# Stepwise mutation of a minibinder against a two-component sensor histidine kinase

The target was a two-component sensor histidine kinase from Planctomycetota, possibly a single domain of it.

Target sequence: MSHLWIDPNSCESLAILVESVASVLLTQNPAPICLEVDIDSSIKLPANPNQTVDLIRSMVIQAVAEMTDGGELTITAVDAPGGLELEVADTGRAVELRETRIPFAVAAVGARIHWQNCPQGGAAATVVFRPEQGAARIAA

Starting minibinder sequence: MSEFFRKFLERPGLWKNERGEFPELRDSDFDLFVEALREFQRENGITEDYSEATYRTAFRRFKRLLAELRQ

Modelled complex:
Amino acid sequence: MSHLWIDPNSCESLAILVESVASVLLTQNPAPICLEVDIDSSIKLPANPNQTVDLIRSMVIQAVAEMTDGGELTITAVDAPGGLELEVADTGRAVELRETRIPFAVAAVGARIHWQNCPQGGAAATVVFRPEQGAARIAA
Amino acid sequence: MSEFFRKFLERPGLWKNERGEFPELRDSDFDLFVEALREFQRENGITEDYSEATYRTAFRRFKRLLAELRQ
């Protein structure tokens, strides 16, 4: 047993957790979706492990639903001035054609979410975490 | 690829070198990419303001596209 699966409760790296959770979901998907994870290895989990897993699952499931014939899924995290951003970008249809609903997992961590069309096509869901405290407004 | 983004890609004197070749972009070119995209959108009457992560995703996709076009 030289290489074990990653236990979410012991994982500190957001990049590793995202890769693990998203890979499992995409393996289960019948359509071919290419995954790319662009998250610096030093970025820690923004919430407890279970909440973070639920968030990743919810975001990936929503994006996959917009790519019924396959596509590309890009997951990015960055420490931005307004707080940590976790984004799931897809190559599906424009935001205006989607029913965007706020996942419970976003509310559970007190984060905000918004959707935008990507410059090259497809759309992105971006979760913005509060730096430490304060009330978060949930985007609708 | 949209006609708008194709025009962005083909902007004279911005992305291609003197020989018409696309360079390999470095991470330090991110700010140039963002400013160029914002300027191009303004010239075309588009005032989209993307989150930092969305600009990062767009930049990564753009670098990949340029790498494919160089081959």
């Amino acid at each position: 047993m030289s290489h074990l699966w990653i236990d979410p409760n012991s994982c500190e790296s957001l990049a590793i957790l995202v890769e693990s959770v998203a890979s499992v979901l995409l393996t289960q998907n019948p359509a071919p979706i290419c995954l790319e994870v662009d998250i610096d290895s030093s970025i820690k989990l923004p919430a407890n492990p279970n909440q973070t897993v639920d968030l990743i699952r919810s975001m990936v499931i929503q994006a996959v639903a917009e790519m019924t014939d396959g596509g590309e899924l890009t997951i990015t995290a960055v420490d931005a001035p307004g707080g940590l951003e976790l984004e799931v970008a897809d190559t599906g249809r424009a935001v205006e054609l989607r029913e965007t609903r706020i996942p419970f997992a976003v509310a559970a961590v007190g984060a905000r979410i918004h959707w935008q069309n990507c410059p090259q096509g497809g759309a992105a869901a971006t979760v913005v975490f509060r730096p430490e405290q304060g009330a978060a407004r949930i985007a609708a | 690829m949209s006609e708008f983004f194709r025009k962005f890609l083909e902007r004279p004197g911005l992305w291609k070198n003197e020989r018409g070749e696309f360079p390999e972009l470095r991470d330090s070119d991110f700010d140039l990419f963002v400013e160029a995209l914002r300027e191009f959108q303004r010239e075309n009457g588009i005032t989209e303001d993307y989150s930092e992560a969305t600009y990062r995703t767009a930049f990564r996709r753009f670098k990949r596209l340029l790498a494919e076009l160089r081959q």

All structures and changes in binding were computed, and none was measured.

## Step 1: Ser51Leu

Here Ser51Leu raised predicted binding. In a binder loop, Ser51 had made a backbone hydrogen bond to target Gln116, whereas leucine lay against target Glu85, His114 and Thr126. The longer, nonpolar side chain probably helped by covering this strand surface. Elsewhere, binder Ser2 gained a backbone hydrogen bond with target Gln120 and binder Phe5 met target Pro119, while binder Ala58 and Arg61 lost contacts in that region. The mutant became the template, the design on which further mutations were made.

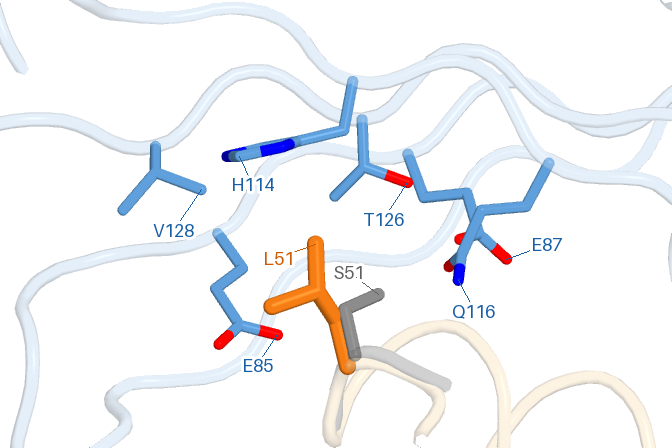
Ser51Leu, with the old side chain gray, the new one orange, and target residues including Glu85, His114, Gln116 and Thr126 blue. The close-ups each come from a single predicted structure, whose polar contacts are dashed; some don't hold up in repeat predictions, and the text doesn't count them.

## Step 2: Leu51Met

In the prediction, Leu51Met appeared neutral. Methionine covered the same target residues as leucine and restored the backbone hydrogen bond to target Gln116, suggesting that either hydrophobic side chain suited the patch. The template kept leucine.

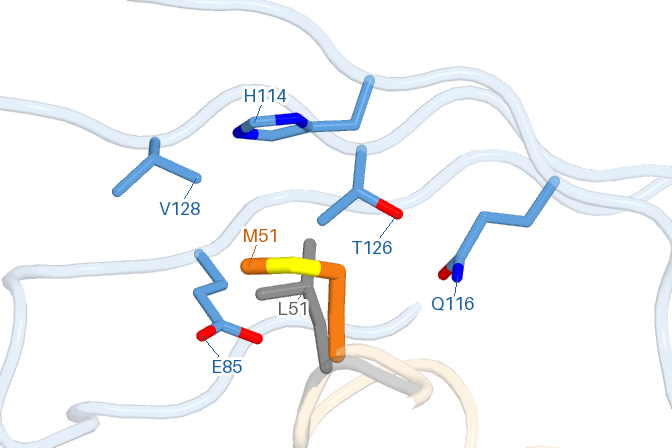
Leu51Met beside target Glu85, His114, Gln116 and Thr126.

## Step 3: Glu52Pro and Arg61Phe

The complex with the binder bearing Glu52Pro and Arg61Phe was predicted to be tighter than with the template. At the start of binder helix 3, Glu52 had touched target Val78 and made a backbone hydrogen bond to target Glu85; proline instead rested against target Ala80 and Glu85. Further along, Phe61 kept arginine's contact with target Gln120 but gave up its salt bridge to target Glu72.

Proline may have steadied the helix start and relieved repulsion near an acidic surface, but neither mutation was tested alone. Both were carried forward.

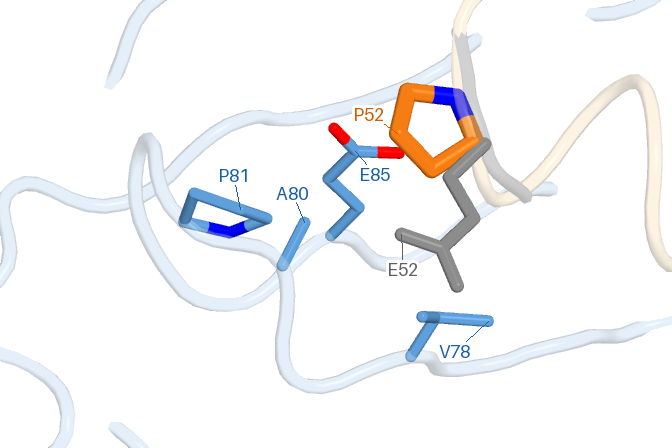
Glu52Pro beside target Val78, Ala80, Pro81 and Glu85.

## Step 4: Tyr50Met and Arg56Gln

Here Tyr50Met with Arg56Gln kept predicted binding steady. In the binder loop, Met50 retained tyrosine's contact with target Pro119 and also reached Gln116. In helix 3, Gln56 stayed against target Thr76 and Val78 and added a hydrogen bond to Asp38. The extra contacts brought no net benefit, and neither mutation was kept.

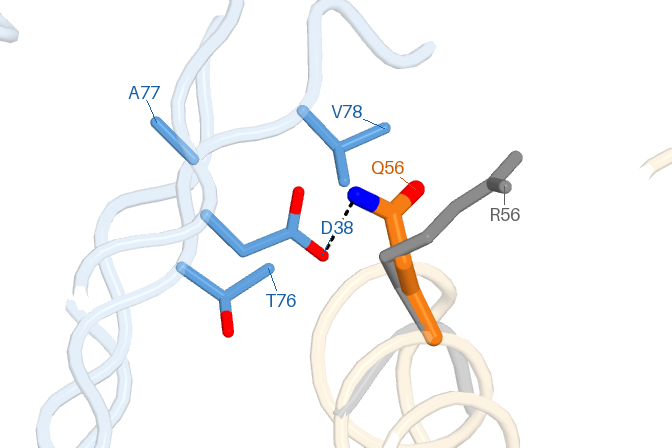
Arg56Gln beside target Asp38, Thr76 and Val78.

## Step 5: Leu32Arg

According to the calculation, Leu32Arg appeared to boost binding. Neither residue at this position in binder helix 2 made a persistent target contact, so the contacts did not explain the gain. Added positive charge might have complemented the acidic target face from a distance. Arg32 joined the template.

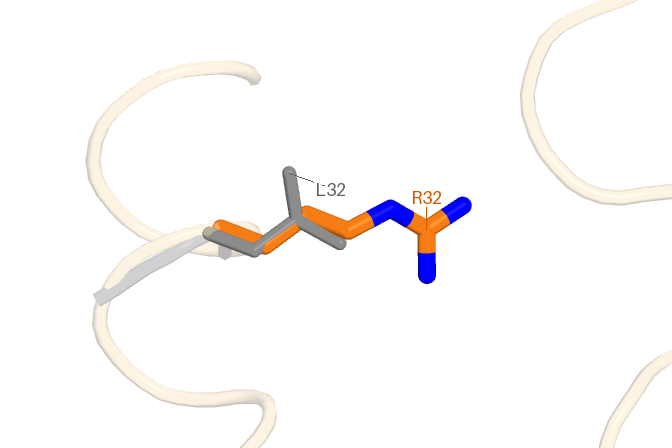
Leu32Arg, with no target residue close enough to be drawn.

## Step 6: Arg19Asp and Leu51Ser

With Arg19Asp and Leu51Ser, the modelled complex was likely looser than with the template. Binder loop position 19 had no lasting target contact in either form. Ser51 regained its backbone hydrogen bond to target Gln116 but lost leucine's packing against target His114 and Thr126. Because this reversed step 1, serine was the more probable cause. The pair was discarded.

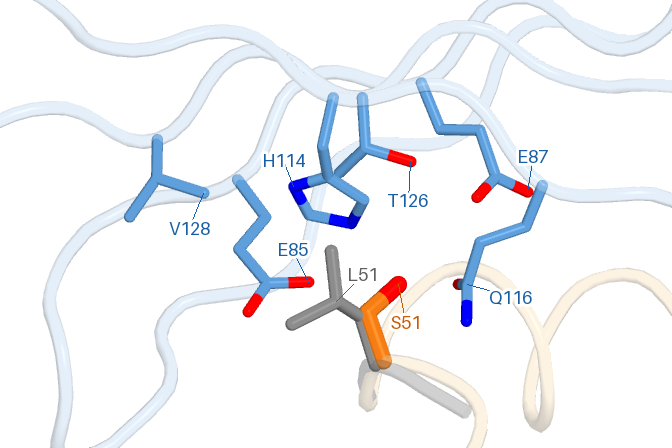
Leu51Ser beside target His114, Gln116 and Thr126.

## Step 7: Arg56Leu

Here Arg56Leu left computed binding about the same. Leucine in helix 3 lay against target Thr76 and Val78 as arginine had, suggesting that this contact did not need a charge. Binder Arg64 lost its salt bridge to target Glu36. The template retained Arg56.

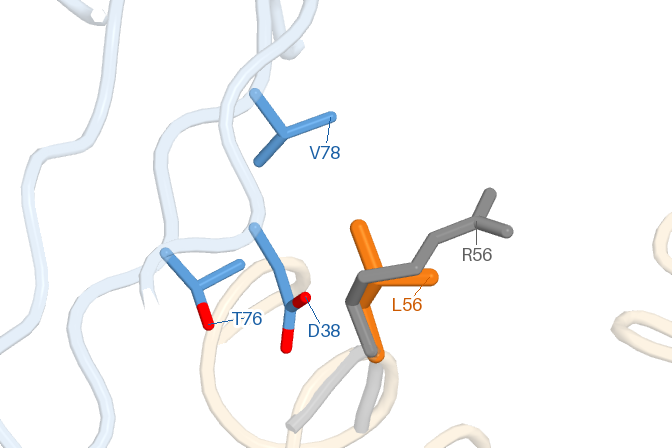
Arg56Leu beside target Asp38, Thr76 and Val78.

## Step 8: Phe22Tyr

In the prediction, Phe22Tyr appeared neutral. Neither ring at this binder loop position engaged the target consistently, so the added hydroxyl presumably had little to contribute. The mutation was not kept.

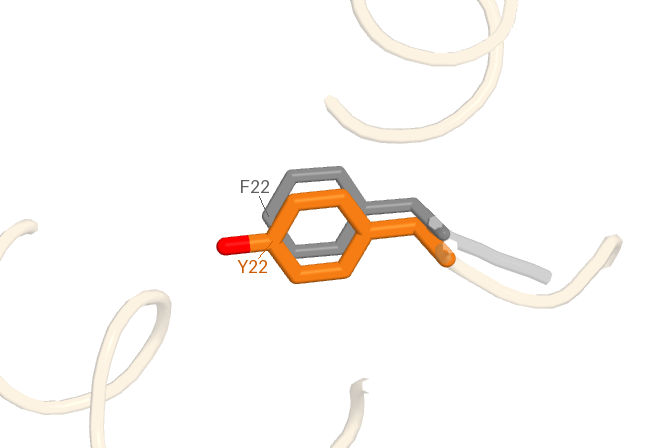
Phe22Tyr, with no target residue near enough to show.

## Step 9: Thr47Asp

The complex with the binder bearing Thr47Asp was predicted to be about as tight as with the template. This loop residue formed no stable target contact before or after acquiring a negative charge. Threonine was retained.

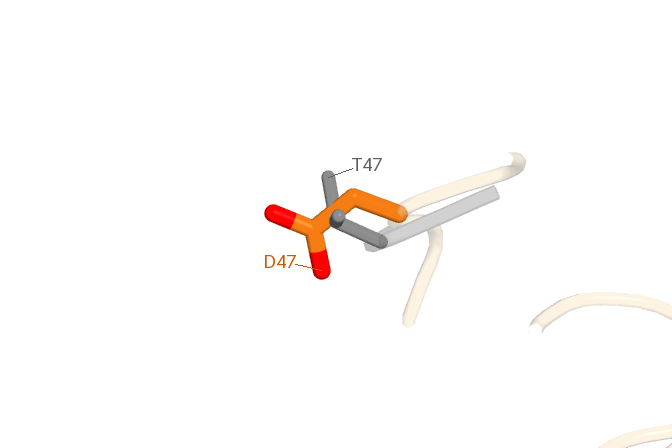
Thr47Asp, with no target residue within drawing range.

## Step 10: Phe62Leu and Arg64Lys

Here Phe62Leu with Arg64Lys, both in helix 3, held predicted binding level. Position 62 had no persistent target contact with either side chain. Arg64 had formed salt bridges with target Glu36 and Glu72, which lysine only grazed, suggesting that these bridges were dispensable. The template was unchanged.

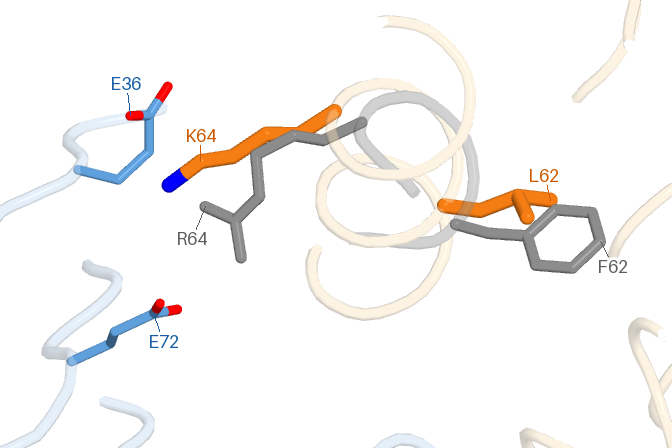
Arg64Lys and Phe62Leu, shown with target Glu36 and Glu72.

## Step 11: Ala53Tyr and Thr54Arg

According to the calculation, Ala53Tyr with Thr54Arg appeared to compromise binding severely. Early in helix 3, Ala53 had fitted against target Glu85 and Glu87, with a backbone hydrogen bond to Glu85. Binder Thr54 had bonded to target Glu87 through both backbone and side chain.

The mutant could not be placed reliably on the target, leaving its contacts unknown. The larger side chains may have prevented the close approach that those bonds required. Both were rejected.

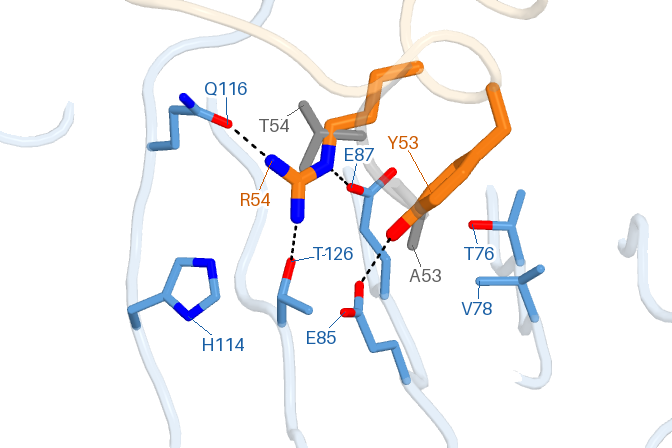
Thr54Arg and Ala53Tyr, shown with target Thr76, Val78, Glu85 and Glu87.

## Step 12: Arg11Glu and Arg19Asp

With Arg11Glu and Arg19Asp, the modelled complex was likely no different in strength from the template's. Neither binder loop position held a target contact before or after, and neither mutation was kept. Tolerance of these charge reversals further implicated Ser51 in step 6 and argued against net charge alone explaining step 5.

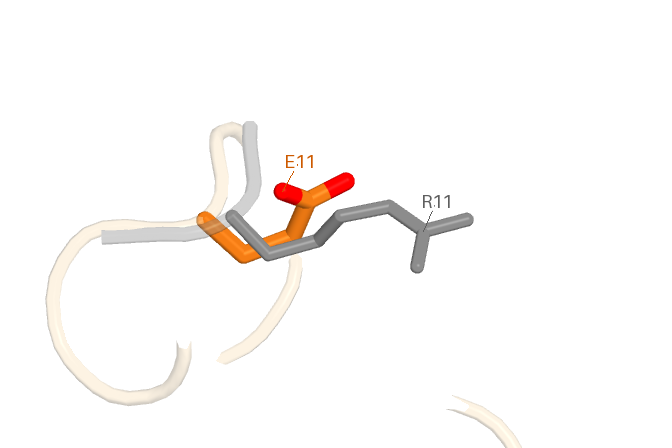
Arg11Glu, with no target residue close enough to appear.

## Step 13: Phe5Leu and Tyr50His

Here Phe5Leu with Tyr50His lowered predicted binding. In binder helix 1, Phe5 had covered target Pro119 and Gln120; leucine reached only Gln120, and binder Ser2 lost its backbone hydrogen bond to that residue. Binder His50 preserved tyrosine's contact with target Pro119 and added a hydrogen bond to Gln116. The losses near the binder's N terminus may have outweighed this addition, although the step did not separate the mutations. Neither was adopted.

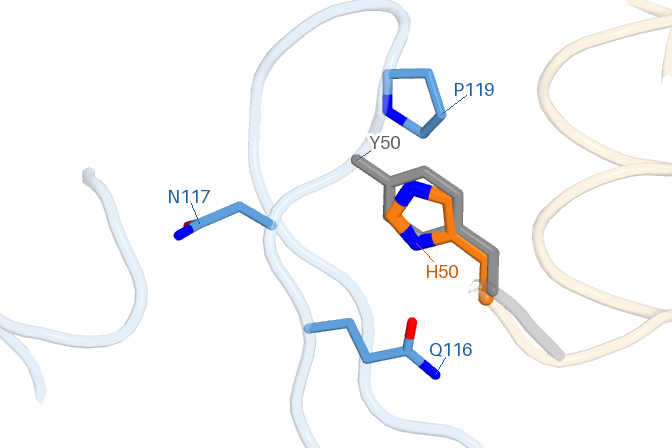
Tyr50His beside target Gln116, Asn117 and Pro119.

## Step 14: Ala53Tyr

In the prediction, Ala53Tyr alone appeared to weaken binding greatly. Tyrosine lay against target Thr76, Val78 and Glu87 and hydrogen-bonded to Glu85, but alanine's backbone bond to Glu85 was gone. Binder Leu51 also left target His114 and Thr126, and binder Pro52 left target Ala80.

Despite new contacts from binder Tyr50 and Ala58, the bulky ring seemed to have displaced this segment from the target strands. It could have sufficed for the loss in step 11, leaving the effect of Thr54Arg unresolved. Alanine stayed.

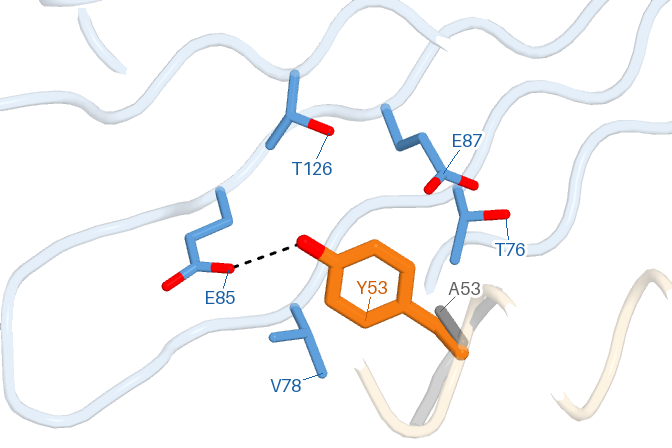
Ala53Tyr, with the old binder laid onto the new pose, beside target Thr76, Val78, Glu85 and Glu87.

## Step 15: Ala58Asn

The complex with the binder bearing Ala58Asn was predicted to be far looser than with the template. In helix 3, alanine had only brushed target Pro119 and Gln120; asparagine packed against both and hydrogen-bonded to the Gln120 backbone. These added contacts did not explain the loss, though crowding or the cost of burying a polar amide might have contributed. The mutation was rejected.

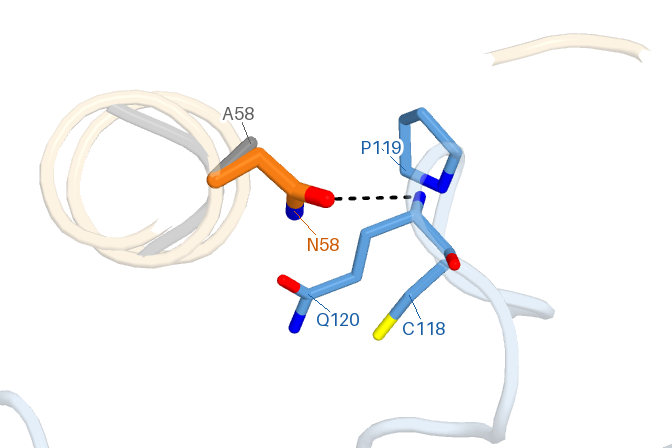
Ala58Asn beside target Cys118, Pro119 and Gln120.

## Step 16: Leu51Lys

Here Leu51Lys kept computed binding steady. Like leucine, lysine reached from the binder loop to target His114 and Thr126. Its long aliphatic stem probably supplied the packing that leucine and methionine offered and serine lacked. Leucine remained in the template.

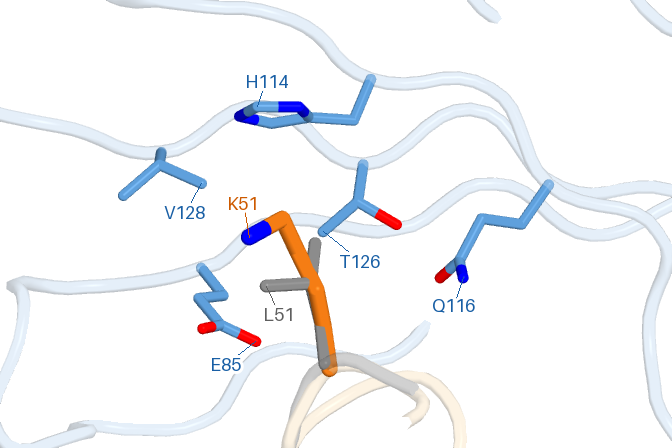
Leu51Lys beside target Glu85, His114 and Thr126.

## Step 17: Phe5Val

According to the calculation, Phe5Val appeared to compromise binding. Valine in helix 1 kept the contact with target Gln120 but not Pro119, and binder Ser2 lost its hydrogen bonds to the backbone of both. New packing by binder Thr54 and Ala58 did not compensate. The resemblance to step 13 suggested that the phenyl ring both covered this target loop and helped position the binder's N terminus. Phe5 was retained.

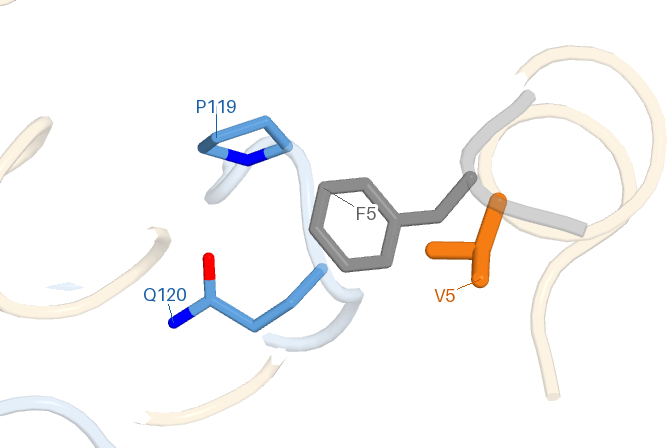
Phe5Val beside target Pro119 and Gln120.

## Step 18: Leu51Ser and Pro52Asp

With Leu51Ser and Pro52Asp, the modelled complex was likely looser than with the template. Serine in the loop scarcely reached target His114 and Thr126, which leucine had covered. At the helix start, Asp52 kept proline's contact with target Ala80 and made a backbone hydrogen bond to target Glu85, but brought a like charge close to it. Binder Arg56 also lost contact with target Thr76.

Lost packing and repulsion were both plausible causes, although the share due to aspartate was not isolated. Neither mutation was kept.

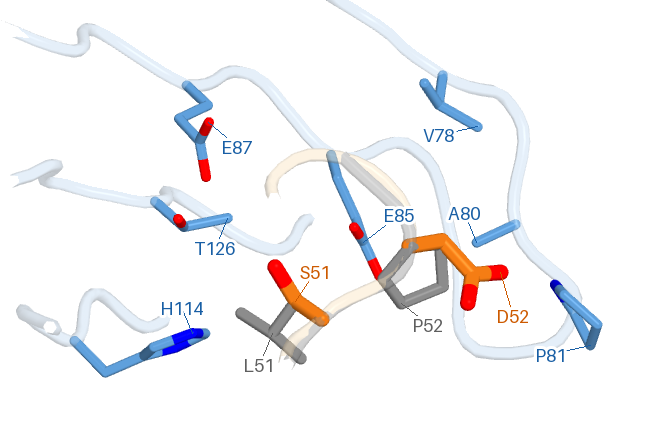
Leu51Ser and Pro52Asp beside target Ala80, Glu85, His114 and Thr126.

## The final design

The best design was the template established in step 5, carrying Leu32Arg, Ser51Leu, Glu52Pro and Arg61Phe. It was predicted to bind far better than the starting design, and its interface was modelled with confidence.

Final sequence: MSEFFRKFLERPGLWKNERGEFPELRDSDFDRFVEALREFQRENGITEDYLPATYRTAFRFFKRLLAELRQ

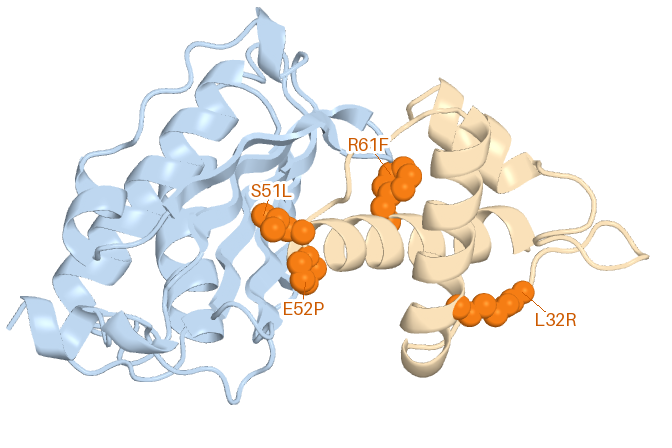
The whole final complex, with the target pale blue, the binder pale orange, and side chains that differ from the start as orange spheres.

## What the predictions favored against this target

Binder helix 3 and the preceding loop carried much of the modelled interface across the target strands. The predictions favored a side chain with aliphatic length at position 51 (leucine, methionine or lysine) against target His114 and Thr126, and a small alanine at 53 beside target Glu85. Binder Thr54 and Thr57 supplied hydrogen bonds to target Glu87, and binder Arg60 bridged to target Glu36 and Asp38, although their individual importance was untested. Binder positions 56 and 64 tolerated the substitutions tried. Pro52 and Phe61 were favored as a pair, and Arg32 without an evident contact.

At the target's Pro119–Gln120 loop, the predictions favored the large aromatic Phe5 and the small Ala58 on the binder, accompanied by hydrogen bonds from Ser2 and packing from Leu37, Tyr50 and Phe61. They disfavored a smaller aliphatic residue at binder position 5, serine at 51, possibly an acid at 52, and above all tyrosine at 53 or asparagine at 58, even though these larger residues made new contacts.